# A helical minibinder against an Rrf2 family regulator

The starting design was a 77-residue, three-helix minibinder set against an Rrf2 family transcriptional regulator from Ignavibacteriota.

Target: MIFNKSTEYSFKVLSYMCEAKGHKYLSAGDIALAINIPKEFLSKILQKLTHKGFVNSKRGKGGGFKILKTKNEIAIKELIKLFDNENFYSKCLIGLNDDCPECKCSVHNNWENLKTTLLKSNLEDIKENYFFTFK

Starting binder: SSNAYSLKLALKIAAKKNGSIDEIIPLIEDIISQLKDEIKKLDDNDDDDDDEEIKKRKEHAEEALEVAEEVLEELNQ

Modelled complex:
Amino acid sequence: MIFNKSTEYSFKVLSYMCEAKGHKYLSAGDIALAINIPKEFLSKILQKLTHKGFVNSKRGKGGGFKILKTKNEIAIKELIKLFDNENFYSKCLIGLNDDCPECKCSVHNNWENLKTTLLKSNLEDIKENYFFTFK
Amino acid sequence: SSNAYSLKLALKIAAKKNGSIDEIIPLIEDIISQLKDEIKKLDDNDDDDDDEEIKKRKEHAEEALEVAEEVLEELNQ
């Protein structure tokens, strides 16, 4: 897998929070329900995002999580670095984890070019309908 | 998730940034052809001692092929 689940979910979480009107505080429960991800994963993602300054957290009544950035301020490569390991850059599209060193796969060059495009993108480049996943 | 999600996201971003369906369609068609060739090579080696690794590579290639064909079909609508 090129992205781990936390990276994938971080795109969905941040996109949803950026779209929220008024950039208000949202509860973890409301976010988890809205984007249909496990609440346990969401809590871990929100902790990392808060620590790195993407969101602010507030305890108590009326609290929750509030987005601190706009979509075009959120680089996709920064989210990959935060939630994935250094292996993303070396991962092969059809291979097992960790290694595509030999260019034995005919799709390698096209995949490397697509990875470069992805790594130069920000969250504004991802439309909401891109979050469709296979069941 | 699967490698297919990363490919789908990358293809859709590339299609948006290029602004031209004429540029992305040949790329997706190349990827489809390449994935079909890889699946055929993996099928030809299905009886090897490395059966489990070959099956996993085939699964990844088939998932990526399904995504590429889905994106191509969407762009042709």

Helix 1 laid Leu7, Leu9, Ala10 and Leu11 along a hydrophobic surface that included the target's Leu93, Trp111, Leu114 and Leu118. Helix 2 met the target's Ser106, Val107 and Asn110, and helix 3 covered its loop from Leu93 to Leu96.

Nothing here was measured: the structures were predicted, and the effect of each mutation was inferred from those predictions. Each trial mutated the best binder so far, the template, and was compared with it.

## The contacts of helices 1 and 2

In trial 1, S2K+L35Q sent computed binding sharply down. The binder's Ser2 and Leu35 had only grazed the target's Met1 and Ile94, respectively, and the variant could not be placed reliably. A polar glutamine may have disturbed the binder's own packing, but the two mutations could not be separated.

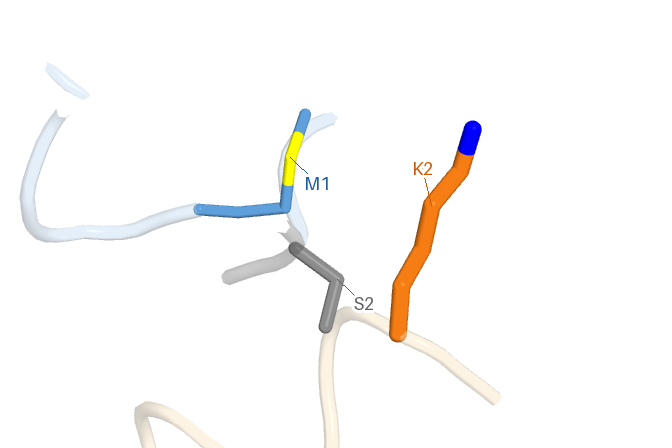
S2K near the target's Met1, with the old side chain gray, the new one orange and target residues blue, as in all close-ups. Dashes in these pictures mark polar contacts in a single prediction; some don't hold up in repeat predictions, and the text doesn't count them.

S1W+K16R, in trial 2, left computed binding about level. The tryptophan found no lasting partner. Arg16 lay against the target's Lys127 as the lysine had, but lacked its hydrogen bond to the backbone of the target's Glu124, which thus seemed dispensable.

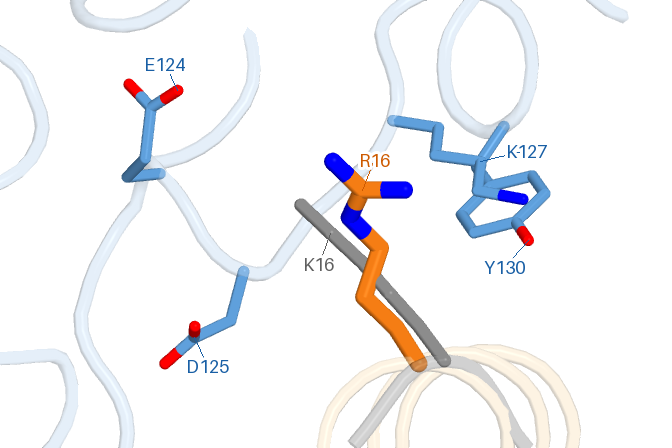
K16R with the target's Glu124, Asp125, Lys127 and Tyr130.

With A10L+L27D in trial 3, computed binding fell steeply. Leucine at position 10 reached beyond the target's Leu114 to Trp111 and Leu118, while aspartate at 27 gave up the contact with its Asn110. The binder's Leu9 and Ile13 also lost contacts, so the added bulk may have wedged helix 1 outward, though the new charge could equally have been responsible.

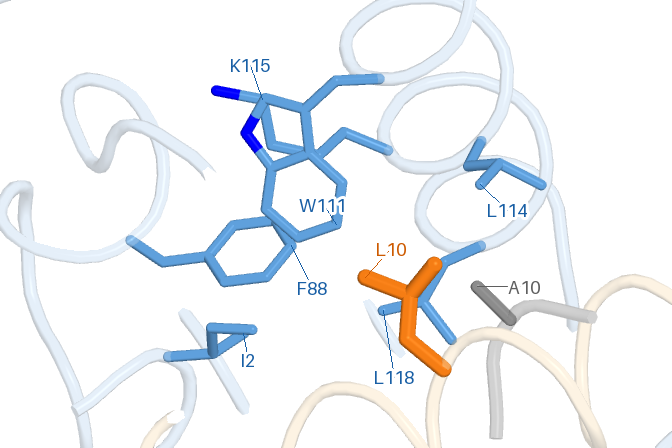
A10L among the target's Trp111, Leu114 and Leu118.

Trial 4 tested E38K alone, and computed binding dropped a long way. The binder's Glu38 had touched the target's Ile94 and Cys105 and hydrogen-bonded to both the side chain and backbone of Ser106. Lysine kept only the Ile94 contact, probably because its amine cannot accept hydrogen bonds as a carboxylate does.

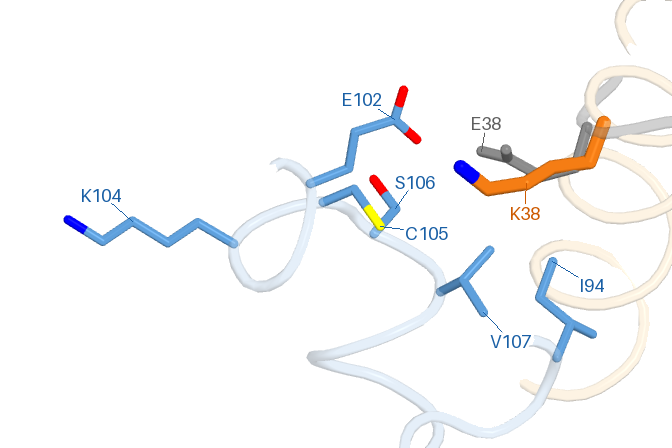
E38K beside the target's Ile94, Cys105 and Ser106.

## The flanks of helix 1

Y5R made no real difference to computed binding in trial 5. The binder's tyrosine had rested against the target's Phe3 and Glu8. Arginine lost the former and formed a salt bridge with the latter, apparently an even trade.

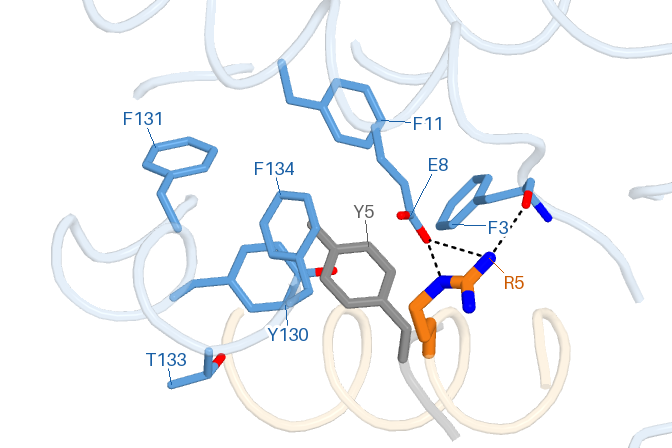
Y5R with the target's Phe3 and Glu8.

In trial 6, A14E+K16D raised computed binding, and the pair entered the template. Where alanine had scarcely reached the target, Glu14 hydrogen-bonded to its Thr117. At position 16, aspartate gave up the backbone bond to the target's Glu124 but turned a like-charge contact with its Lys127 into a salt bridge. Either change could have supplied the gain.

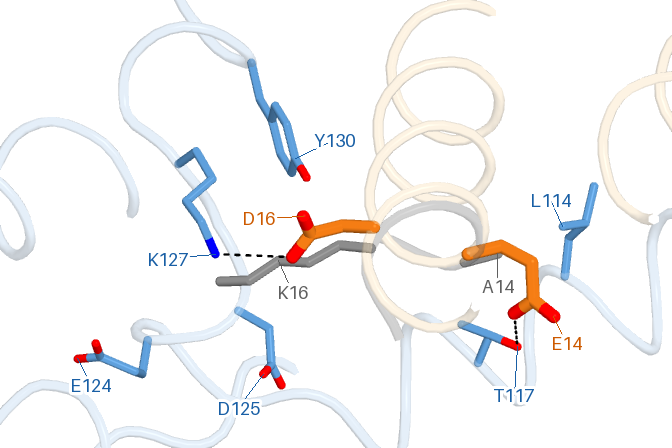
A14E and K16D with the target's Thr117, Glu124 and Lys127.

## Around the target's Ile94, Ser106 and Asn110

Computed binding plunged with L11D+E38A in trial 7, and no reliable pose emerged. Aspartate put a charge where the binder's Leu11 had met the target's Leu114, and alanine could not supply Glu38's hydrogen bonds to the target's Ser106. Both were plausible liabilities.

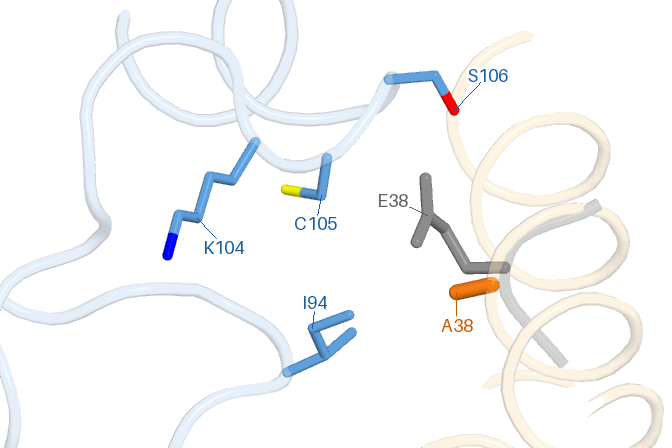
E38A laid onto the earlier pose, near the target's Ile94, Cys105 and Ser106.

Trial 8, I31T+E70P, lowered computed binding. Threonine exchanged Ile31's packing against the target's Val107 and Asn110 for a hydrogen bond to Asn110, and the binder's Gln34 lost its bond to the target's Ser106 backbone. Position 70 made no lasting target contact either way, but proline there may have disrupted helix 3.

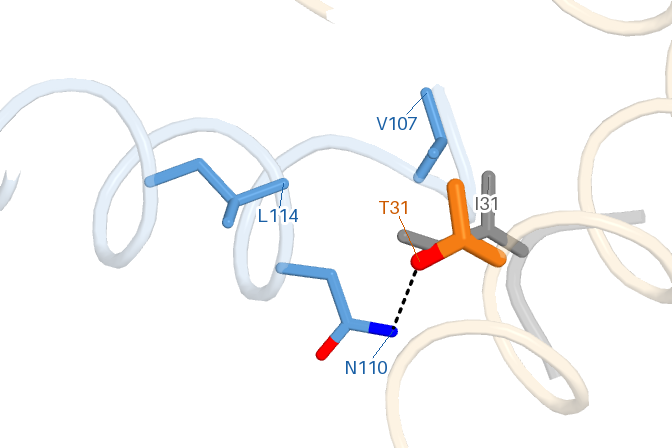
I31T with the target's Val107 and Asn110.

K8R+A61R brought computed binding far down in trial 9. Arg8 reached the target's Phe134, while Arg61 traded alanine's contact with the target's Ile94 for a hydrogen bond to its Cys103 backbone. The binder's Gln34, Glu38 and Lys56 all lost contacts, suggesting that the long side chain did not fit beside this loop.

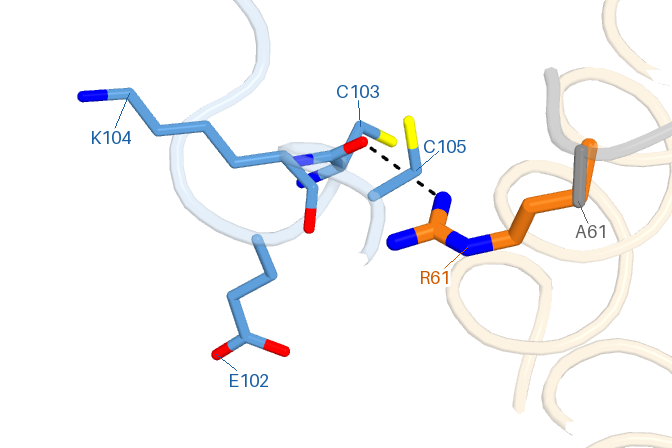
A61R near the target's Cys103 and Cys105, with the old binder laid onto the new pose.

## The target's hydrophobic face and its borders

K8R by itself, in trial 10, left computed binding essentially unchanged. Lysine had only brushed the target's Thr133, whereas arginine bonded to its Tyr130 backbone and touched Phe132, to no evident benefit. This pointed to A61R as the cause of the preceding loss.

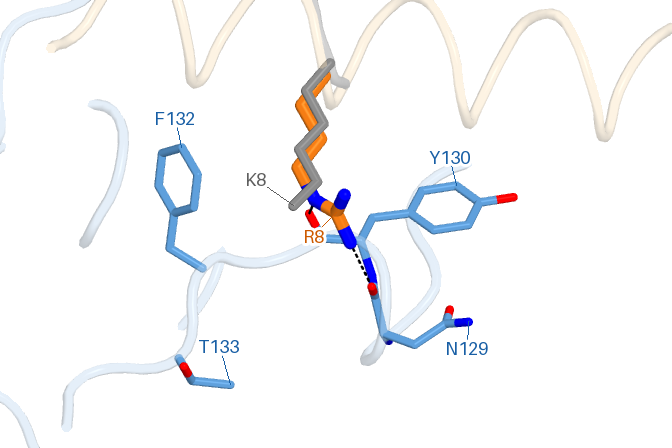
K8R with the target's Tyr130, Phe132 and Thr133.

In trial 11, computed binding held steady with L7F. The ring kept leucine's contacts with the target's Leu93 and Trp111 and added Leu114. This template evidently had room for it, but the leucine stayed.

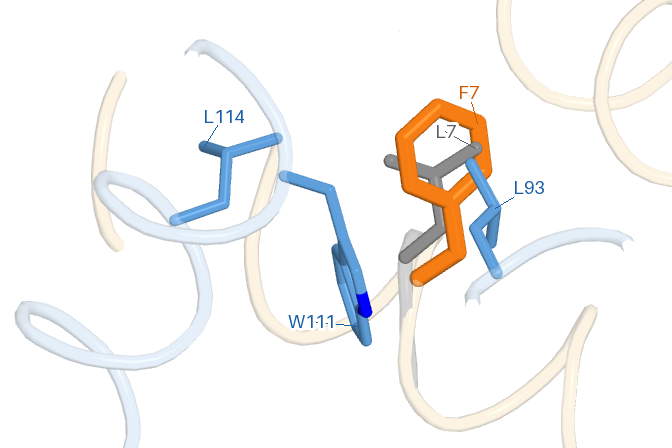
L7F against the target's Leu93, Trp111 and Leu114.

E14Y+K56Y hardly moved computed binding in trial 12. Tyr14 replaced the hydrogen bond to the target's Thr117 with packing against that residue and Leu114. Tyr56 spread from the target's Leu96 onto Ile94 and Gly95, while the binder's Ala64 left the target's Leu93. The broader aromatic coverage brought no net gain.

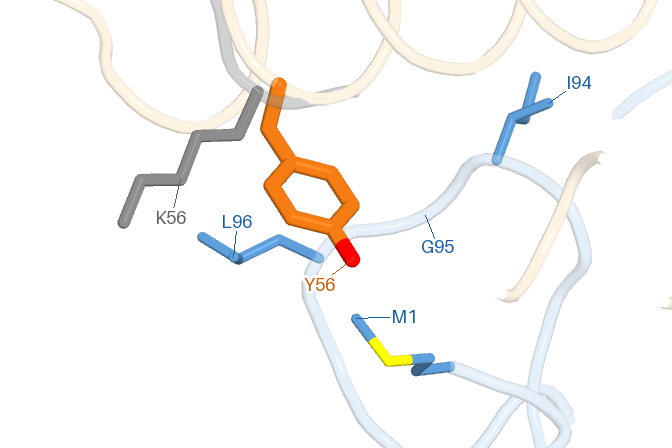
K56Y along the target's Ile94, Gly95 and Leu96.

Computed binding went up with S6F+D16V in trial 13, and both mutations were carried forward. Serine had touched the target's Phe3, whereas phenylalanine settled among its Ile80, Asp84, Glu86 and Phe88. Valine exchanged the salt bridge to the target's Lys127 for contact with its Tyr130 and Phe131, and the binder's Lys12 gained a salt bridge to the target's Glu8. Burial of the new ring was an attractive explanation, but neither mutation was tested alone.

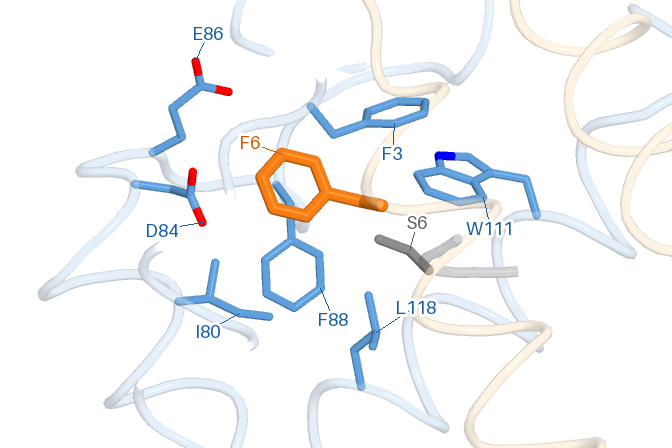
S6F among the target's Ile80, Asp84, Glu86 and Phe88.

Trial 14, L7A+A64E, cut computed binding heavily. Alanine at 7 could hardly reach the target's Leu93 and Trp111, and glutamate at 64 met its Ile94 instead of Leu93. The pose shifted, and the binder's Asn3 lost its hold on the target's Cys92 and Leu93. Together the mutations seemed to strip Leu93 of its nonpolar cover.

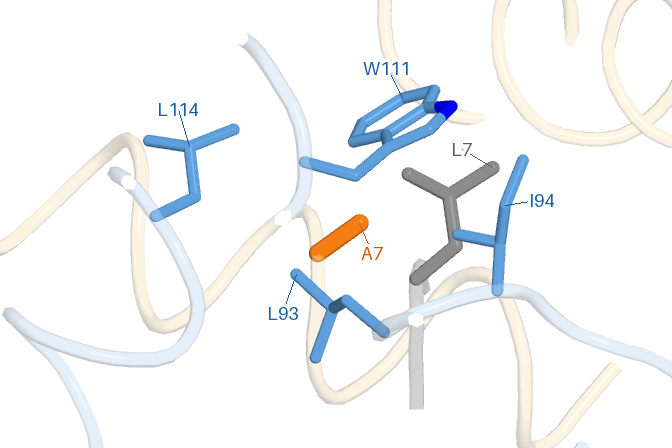
L7A with the target's Leu93, Ile94 and Trp111.

## The target's loop from Leu93 to Leu96

S1E+H60S reduced computed binding in trial 15. The binder's His60 had hydrogen-bonded to the backbone of the target's Ile94 and Gly95 and touched Leu96, while the shorter serine kept only a contact with Ile94. Position 1 went from marginal contact to nothing lasting, making the histidine the likelier loss.

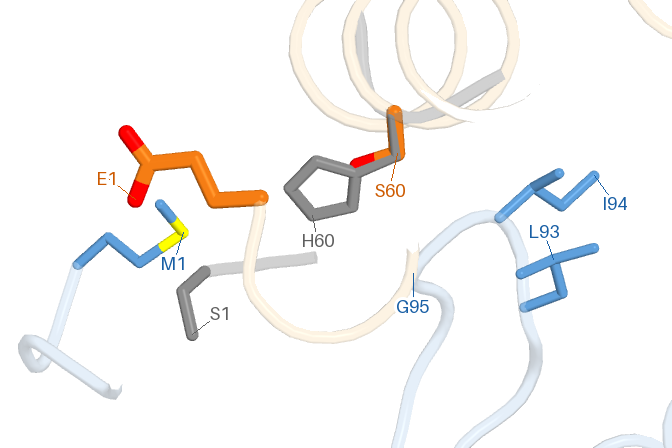
H60S and S1E with the target's Met1, Ile94 and Gly95, the old binder laid onto the new pose.

In trial 16, L35V increased computed binding and joined the template. Leucine had skimmed the target's Leu93 and Ile94, and valine just as lightly met Leu93 and Val107, so direct contact did not explain the gain. The smaller side chain may have let the helices reseat: the binder's Ser2 and Asn3 gained hydrogen bonds to the target's Glu86 and Leu93 backbone, respectively, although its His60 lost the one to the target's Ile94.

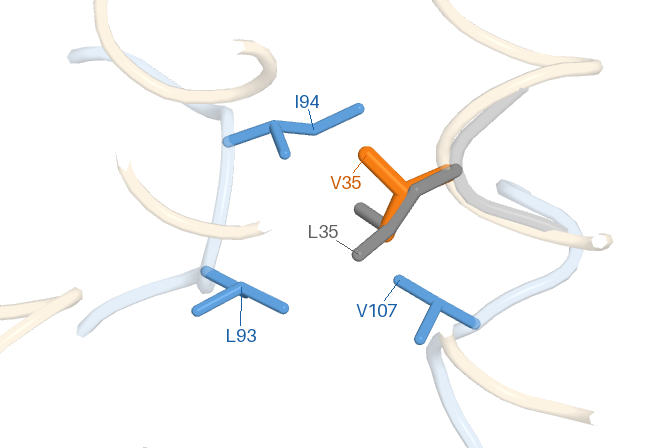
L35V near the target's Leu93, Ile94 and Val107.

## The first turns of helix 1

A large fall in computed binding followed L9R+K12R in trial 17. The binder's Leu9 had nestled among the target's Glu8, Phe11, Ile80 and Leu118, but arginine left this site for a salt bridge with its Glu128. Arg12 met the target's Phe132, losing lysine's salt bridge to Glu8 and contacts with Tyr130 and Phe134. Charging a largely hydrophobic site was the more obvious suspect, though it was not isolated.

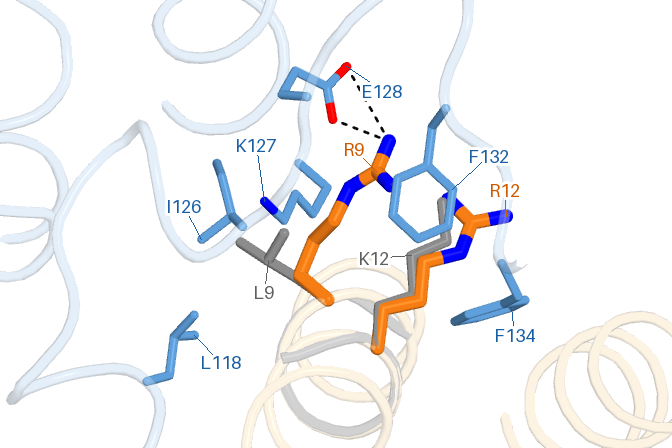
L9R and K12R with the target's Leu118, Glu128, Phe132 and Phe134, the old binder laid onto the new pose.

N3D, in trial 18, drove computed binding down sharply. The binder's asparagine had lain against the target's Lys91 and Leu93 and bonded to the backbone of Cys92 and Leu93, whereas aspartate kept only glancing contact. The two are almost the same size, so the cause was probably the added charge or the loss of the amide as a hydrogen-bond donor.

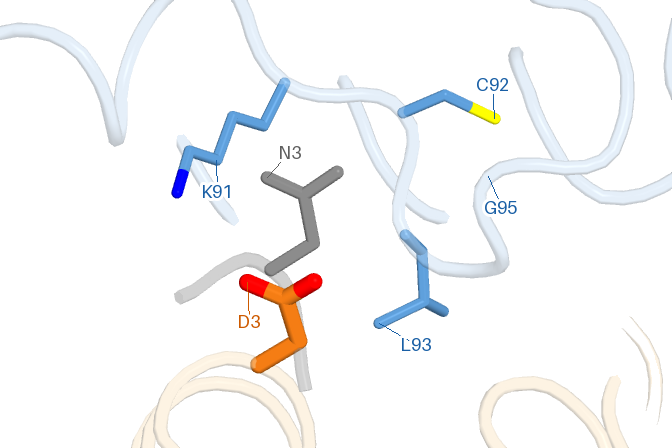
N3D beside the target's Lys91, Cys92 and Leu93.

Trial 19 repeated L7F, and computed binding went far down. The ring again met the target's Leu93, Trp111 and Leu114, but the binder's Ser2 lost its bond to the target's Glu86, and its Asn3 and Lys12 also lost contacts. Since trial 11, the template had acquired Phe6, Val16 and Val35, and it may no longer have had room for the larger side chain.

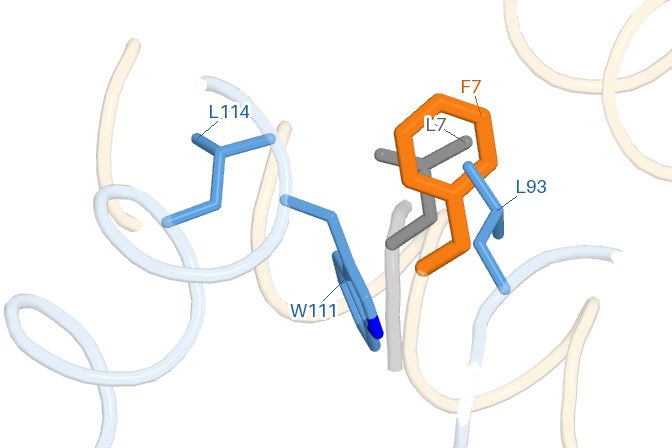
L7F on the later template, with the target's Leu93, Trp111 and Leu114.

## What the target wanted

The best design came from trial 16 and differed from the start by S6F+A14E+K16V+L35V. Its computed binding was far higher, and its interface was confidently predicted.

Final binder: SSNAYFLKLALKIEAVKNGSIDEIIPLIEDIISQVKDEIKKLDDNDDDDDDEEIKKRKEHAEEALEVAEEVLEELNQ

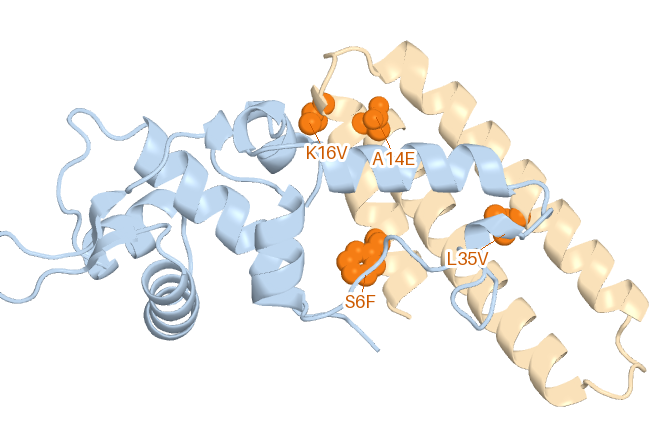
The final complex, with the target pale blue, the binder pale orange and side chains that differ from the start as orange spheres.

The predictions favored a nonpolar face on binder helix 1: Phe6 by the target's Ile80 and Phe88, Leu7 by its Leu93 and Trp111, Leu9 by its Phe11 and Leu118, and Ala10 and Leu11 by its Leu114. They also favored nonpolar Leu27 and Ile31 on helix 2, valine over leucine at 35, and alanines at 61 and 64 against the target's loop. Much of this evidence came from paired mutations.

The clearest polar preferences were for the binder's Asn3, a neutral amide facing the target's Cys92 and Leu93 backbone, and its Glu38, an acceptor for the target's Ser106. Its His60, bonded to the target's Gly95 backbone, probably helped too. Binder positions 5, 8, 14, 16 and 56 tolerated other side chains.

The predictions argued against aspartate at 3, lysine at 38, arginine at 61, charges on the hydrophobic face, and phenylalanine at 7 in the final setting. Extra contacts were no guarantee of better computed binding, especially when existing ones were lost to make room.